The target is a bacterial protein containing an ATP-citrate synthase citrate-binding domain, and the sequence used here may be only one domain of it.

Target sequence: MDHRGVAGRLVEFPGSLGLLIGGGGASLTIFDAILRHGGEPANYCEIGGNPTPDKVARLTELIVNQPKVERLAVIMNVVNNTQADLIAEGVIRGIIAAGKVPEETIVMFRLPGSGEQRCREILAAHHVAFTDRSVAIDEAALKAVDAVRAVKGTEVRTLT

The binder is a 64-residue minibinder.

Starting sequence: DNNILIVRAPSLKDPKLQRAVMKFVEERKDKDDIEEIRKELEKLLKDQGVLDDVEVEFILYKPN

Backbone model:
Amino acid sequence: MDHRGVAGRLVEFPGSLGLLIGGGGASLTIFDAILRHGGEPANYCEIGGNPTPDKVARLTELIVNQPKVERLAVIMNVVNNTQADLIAEGVIRGIIAAGKVPEETIVMFRLPGSGEQRCREILAAHHVAFTDRSVAIDEAALKAVDAVRAVKGTEVRTLT
Amino acid sequence: DNNILIVRAPSLKDPKLQRAVMKFVEERKDKDDIEEIRKELEKLLKDQGVLDDVEVEFILYKPN
């Protein structure tokens, strides 16, 4: 959903998992799934169903520039005209603009939509896996939370 | 011009309250009166008994 005077709303929370989420109101469901699985979100947002690469890049940069953000989950639902390749383009640009590495930042990229082949190519160039519609939103959220927890457990053990 | 309203709640760790604030903001996505939104959010937090414990900041981000 796109706001004409104010293009978007970003709610920042204290967690370390950045969320780029949306698609036909799915942001509410996706956020709930992250919380239900015990995730600690860094933010809430609604990116809309067919955002431009520029909008995606700006929002991604804002999310991953938060000091405590360690990982980014990109989880979206199918709505009219969702273009997966344009979203991937924007996400990659936003992460790089923040001075971060996409492979080290993206923990989940689940996005049904058109342009899947180009989306996979863009992500593969940055060593990022694509997750299609065969993985439900709830499962994608669980995988993202689990991946973040595994990293934190490893870091604690290494430091002690 | 694609301004972004940032609602910053850096100490709000309670998942129930995070969900409530998220829903509050989403329900008002078409409203532009930032001061009214701020007052309504403060009322929500006061009704939850946490207003004094939660720091909330409103920022209008203007792209380059």

The site centres on a target strand running from G8 to E12, followed by F13 and P14 in a loop. Around it lie the target's helical residues S27, L28, F31, D32 and L35, its strand residues Y44 and E46, and a further helical patch at R58, L59 and L62. The starting binder pairs its first strand with the central strand through backbone hydrogen bonds and rests its first helix against target F13, L28 and F31.

Nothing here is measured: all structures and outcomes come from a prediction model. Mutations always refer to the binder, and each mutant is built on and compared with the running best.

## Mutant 1: L12I/R28H

L12I/R28H in the binder is predicted to strengthen binding. Binder L12, in the loop after the first strand, only grazes target F13 and P14, whereas isoleucine settles against the F13 ring. At the end of the first helix, binder H28 keeps the arginine's backbone hydrogen bond to target R9. Elsewhere, binder N3, I4 and V21 gain contacts with target G5, L59 and F13, respectively. Better burial of the ring or less positive charge near target R9 could explain the gain, but neither is isolated. Both mutations are carried forward.

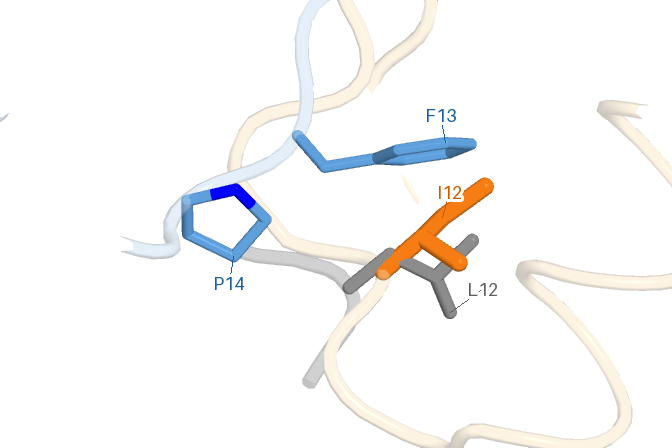
L12I beside target F13 and P14, with the old side chain in gray, the new one in orange and target residues in blue. Throughout, dashed lines are the polar contacts of just the one model drawn; some don't hold up in repeat predictions, and the text doesn't count them.

## Mutant 2: K29D/K31Q

Once K29D/K31Q is introduced, the design becomes a weaker binder in the model. Both lysines sit in the loop after the first helix and make backbone hydrogen bonds to target R9, and binder K29 also leans on target E46. All these contacts disappear. An aspartate might seem a natural partner for the arginine, but it hardly reaches it and may be repelled by the nearby glutamate. The running best stands.

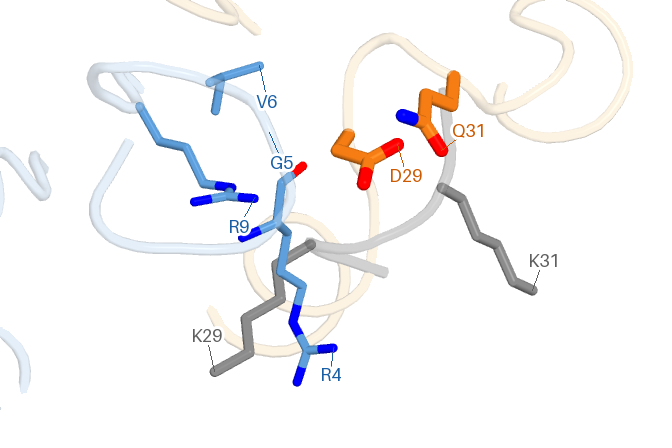
K29D/K31Q near target G5, V6 and R9, with the old binder overlaid on the new pose.

## Mutant 3: Q18N/R19Y

The model suggests that Q18N/R19Y leaves affinity far lower than before. In the first helix, binder Q18 spans target F13 and F31, while the shorter asparagine reaches only F13. Tyrosine at binder position 19 replaces a salt bridge to target D32 with a hydrogen bond and gives up packing against target L28. Either change could loosen the hold on the target helix, and neither is kept.

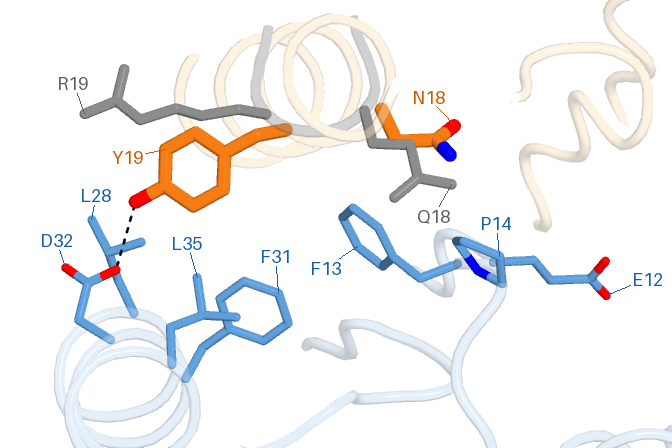
Q18N/R19Y near target F13, L28, F31 and D32, with the old binder overlaid on the new pose.

## Mutant 4: N2F/Q18N

N2F/Q18N greatly weakens predicted binding. Near the binder's N-terminus, phenylalanine turns a marginal contact into packing against target A7, D54, K55 and R58. Binder N18 again misses target F31. Q18N recurs in this and the previous large drop, which makes it the likely cause, although it is never tested alone. The pair is discarded.

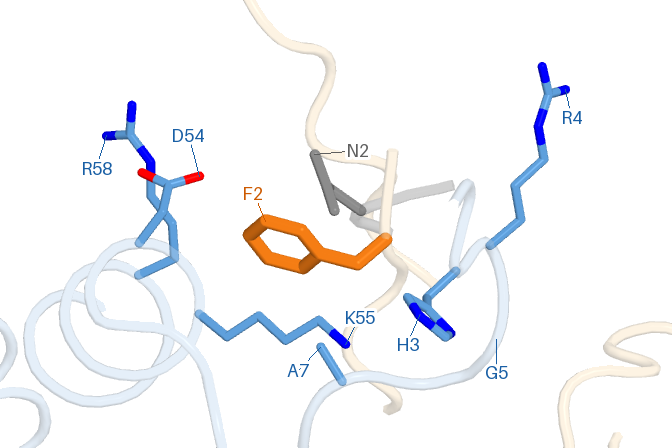
N2F with target A7, D54, K55 and R58.

## Mutant 5: N2E/A9L

With N2E/A9L in place, the modelled binder is neither clearly tighter nor weaker. Binder E2 gains packing against target A7 and a backbone hydrogen bond to target R58. Just past the first strand, binder L9 keeps alanine's contacts with target E12 and F13 and adds target V11. There seems to be room for the larger side chain but little to gain from it, and the running best is unchanged.

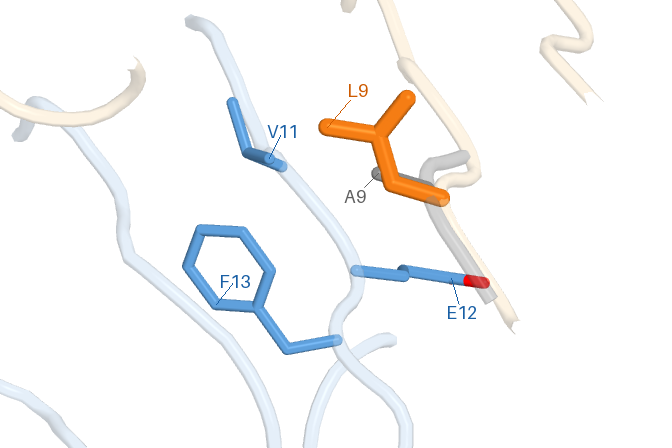
A9L with target V11, E12 and F13.

## Mutant 6: I37Q/L60V

By the model's account, I37Q/L60V lowers affinity. In the second helix, binder Q37 forms a hydrogen bond to target R9, which isoleucine only brushes. In the second strand, binder position 60 loses its faint contact with target V6. These contacts do not explain the drop; disturbed packing within the binder is one possibility. Neither mutation is kept.

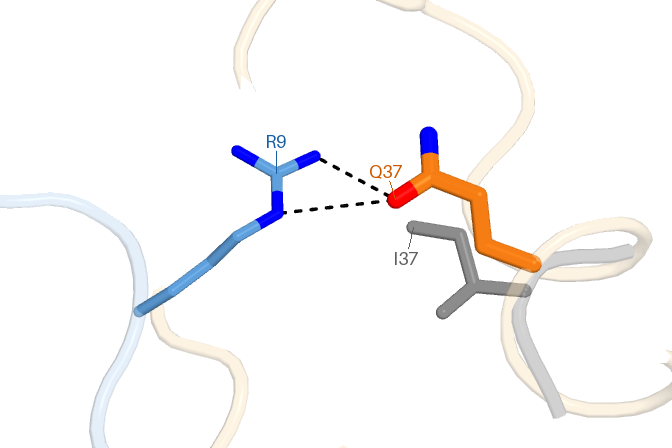
I37Q with target R9.

## Mutant 7: V7I/K31N

V7I/K31N is expected to strengthen binding. In the first strand, binder I7 retains the backbone bonds to target L10 and E12 and the packing against target V11. Binder N31 retains the loop's backbone bond to target R9. No new contact accounts for the gain, and binder L5 and I6 even lose packing against target R9 and L10, respectively. Isoleucine suits a strand and may fill the space better than valine, but the credit cannot be divided. Both mutations join the running best.

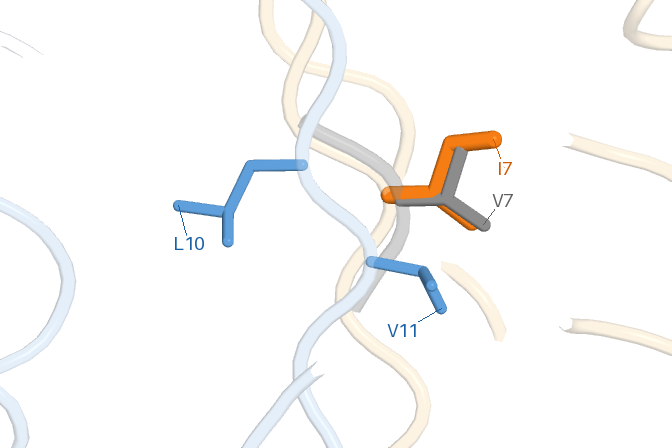
V7I with target L10 and V11.

## Mutant 8: N3P/I6M

Once N3P/I6M is introduced, predicted binding becomes weaker. Proline, which has no backbone NH to donate, sits just before the binder's first strand and keeps the bond to target A7 but not to G8. Within that strand, binder I6 rests on target E12 and L62, whereas methionine moves to target L10. New packing by binder N2 against target G5, V6 and A7 apparently does not compensate, and the mutant is dropped.

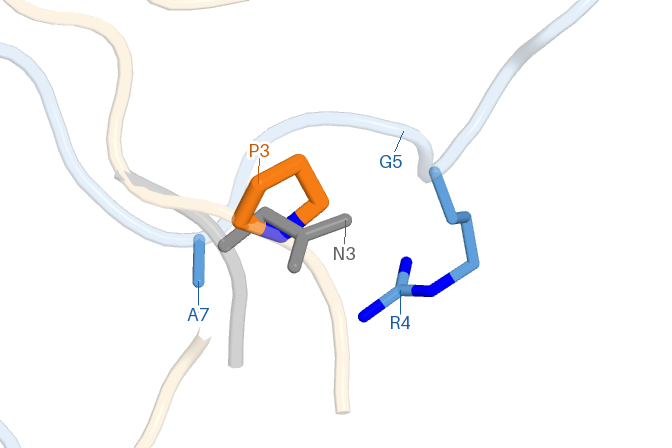
N3P with target R4, G5 and A7.

## Mutant 9: I6R/P63A

The model puts affinity lower after I6R/P63A. Binder R6 gains a salt bridge to target E12 and packing against target L10 but, like methionine, leaves target L62. Near the C-terminus, binder A63 loses the proline's contact with target R58. Both substitutions at position 6 are consistent with a preference for a branched hydrophobic residue next to target L62, though each comes with another mutation. The running best stays.

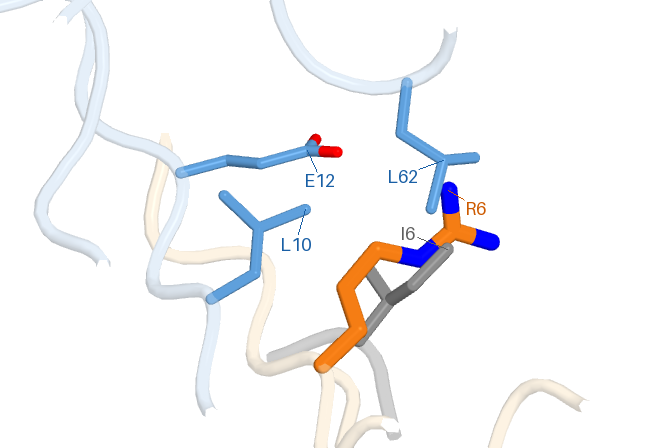
I6R with target L10, E12 and L62.

## Mutant 10: N2V/I34M

N2V/I34M weakens computed binding. Binder V2 extends the asparagine's contact with target R58 to D54 and K55. In the second helix, binder M34 loses the isoleucine's packing against target V6, and elsewhere binder P63 comes away from target R58. These losses may outweigh anything gained at position 2. Neither mutation is carried forward.

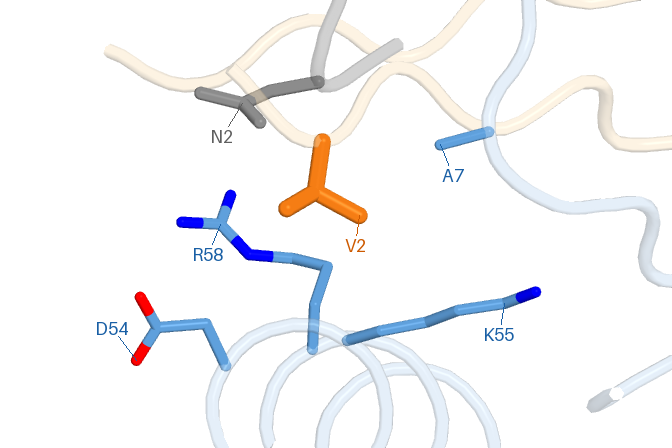
N2V with target A7, D54, K55 and R58.

## Mutant 11: V21A/K29A

With V21A/K29A, the design is predicted to become a weaker binder. Binder A21 in the first helix still touches target F13, and binder A29 keeps both the backbone bond to target R9 and the contact with target E46. The unchanged partners offer no explanation. Plausibly the alanines bury less surface, and the lysine's attraction to the glutamate is missed. The running best is retained.

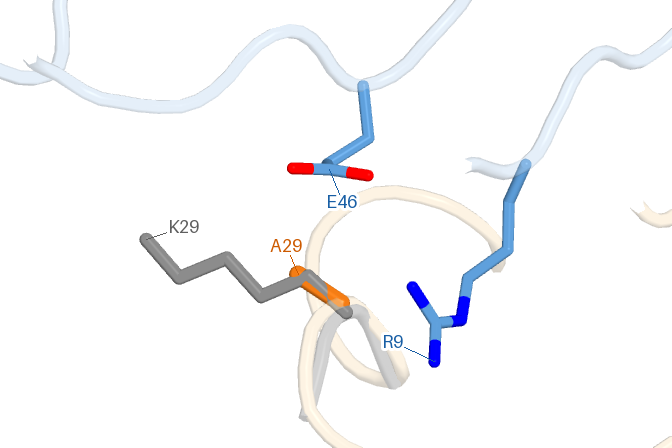
K29A with target R9 and E46.

## Mutant 12: D1S/S11T

The model suggests that D1S/S11T leaves affinity higher than before. The binder's N-terminal aspartate only skims the target, whereas serine lies against target R4 and G5 and hydrogen bonds to the G5 backbone. Binder loop position 11 makes no lasting target contact with either side chain. The contacts point to a small, neutral polar residue fitting the target loop, though an indirect effect of S11T cannot be excluded. Both mutations are carried forward.

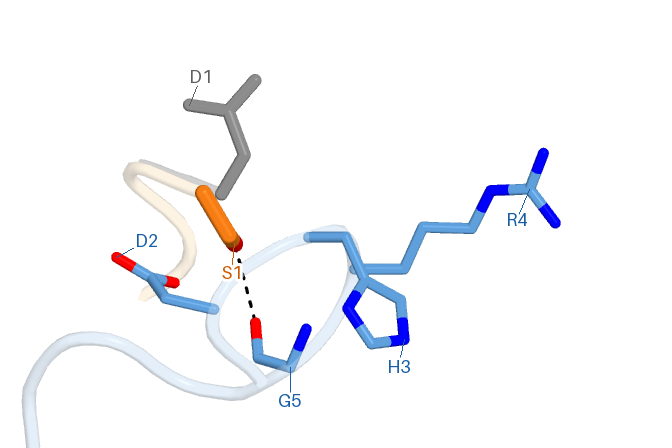
D1S with target D2, H3, R4 and G5.

## Mutant 13: R8K/D30S

R8K/D30S leaves predicted binding about as it is. In the first strand, binder K8 still lies against target E12 but loses the salt bridge. Binder loop position 30 stays at the fringe of target R9. The salt bridge therefore seems dispensable, unless new hydrogen bonds from binder N3 to target G5 and binder E26 to target Y44 offset its loss. The mutations are not adopted.

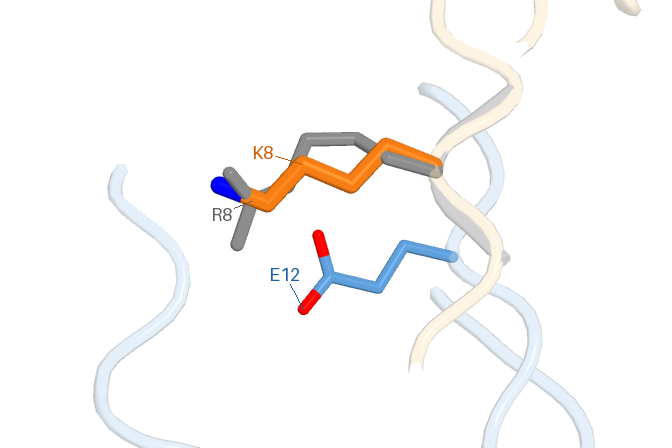
R8K with target E12.

## Mutant 14: R19K/E26K

Once R19K/E26K is introduced, the design binds about as tightly as before in the model. Binder K19 preserves the salt bridge to target D32 and the packing against target L28, both of which tyrosine loses, suggesting that either long, positive side chain serves. Further along the helix, binder K26 stays on target Y44 and adds a hydrogen bond to target S27. The running best does not change.

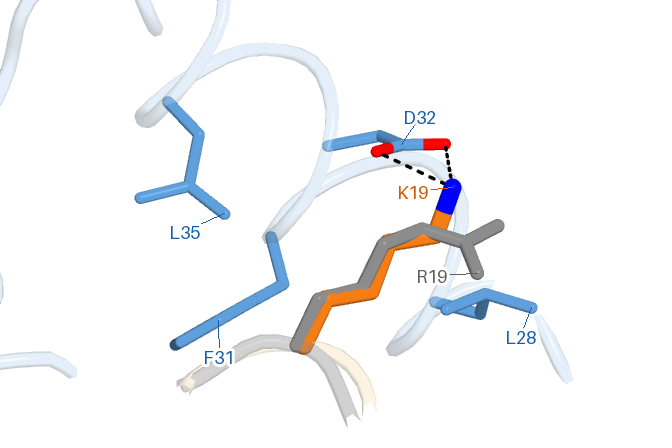
R19K with target L28, F31, D32 and L35.

## Mutant 15: N3V/M22Y

According to the model, N3V/M22Y leaves affinity roughly where it was. In the first helix, binder Y22 keeps methionine's contacts with target S27, L28, F31 and Y44, reaches target I21 and hydrogen bonds to target S27. Binder V3, like proline, loses the backbone bond to target G8. A gain and a loss may cancel, or both may be minor. Neither mutation is kept.

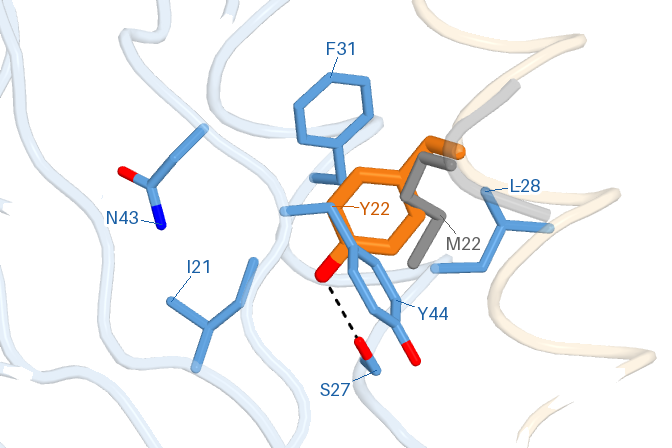
M22Y with target I21, S27, L28, F31 and Y44.

## Mutant 16: P10L/N31S

P10L/N31S is predicted to leave binding essentially unchanged. Binder L10 lies against target E12 and F13, where proline makes only glancing contact, but binder I12 and K13 in the same loop release target F13 and P14. The loop appears to trade contacts without net benefit. Binder S31 keeps the backbone bond to target R9. The running best stands.

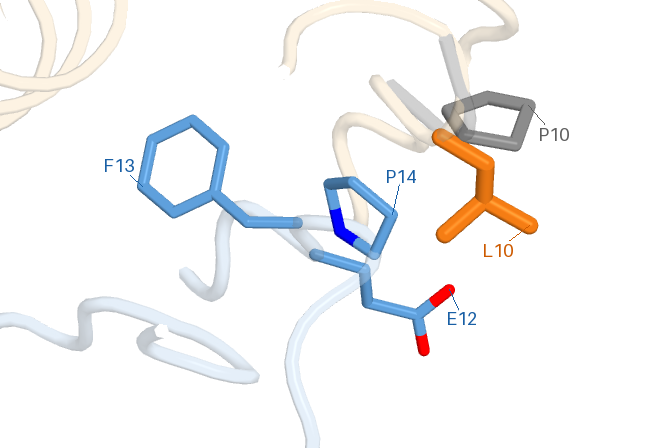
P10L with target E12, F13 and P14.

## The resulting design

The overall best is mutant 12, which carries D1S/V7I/S11T/L12I/R28H/K31N relative to the start. It is predicted to be far better than the starting design, and its interface is modelled with confidence.

Final sequence: SNNILIIRAPTIKDPKLQRAVMKFVEEHKDNDDIEEIRKELEKLLKDQGVLDDVEVEFILYKPN

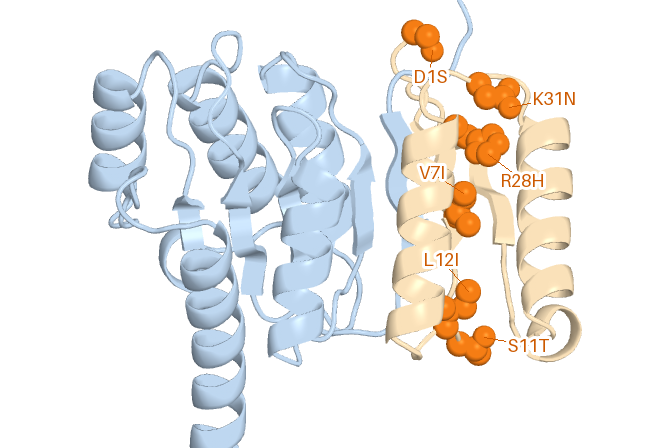
The final complex, with the target in pale blue, the binder in pale orange and side chains that differ from the start as orange spheres.

## What the target wants

The predictions favor a binder whose backbone at positions 3, 5, 7 and 9 pairs with target A7, G8, L10 and E12. Side-chain preferences are inferences from paired mutations. They point to branched hydrophobic residues along and beside that strand: isoleucine at binder positions 4 and 6 against target L62, at 7 against target V11, and at 12 against target F13, supported by valine at 21.

On the binder's first helix, the predictions favor glutamine at 18 to reach target F31, arginine or lysine at 19 for target D32, and a large residue such as methionine or tyrosine at 22. Beyond that, they favor backbone bonds to target R9 from binder positions 28, 29 and 31, with histidine at 28, lysine at 29 and asparagine or serine at 31. Serine at binder position 1 and isoleucine at 34 suit the target's N-terminal loop.

The changes to avoid most are those in the largest predicted losses: shortening binder Q18 and replacing the positive residue at 19 with tyrosine. Aspartate or alanine at 29, methionine or arginine at 6, and the substitutions tried at 21, 34, 37, 60 and 63 also accompany weaker predicted binding. Extra contacts from binder positions 2, 9 and 10 come with no net gain, so the predictions favor preserving the strand, helix and loop contacts over extending the edges of the interface.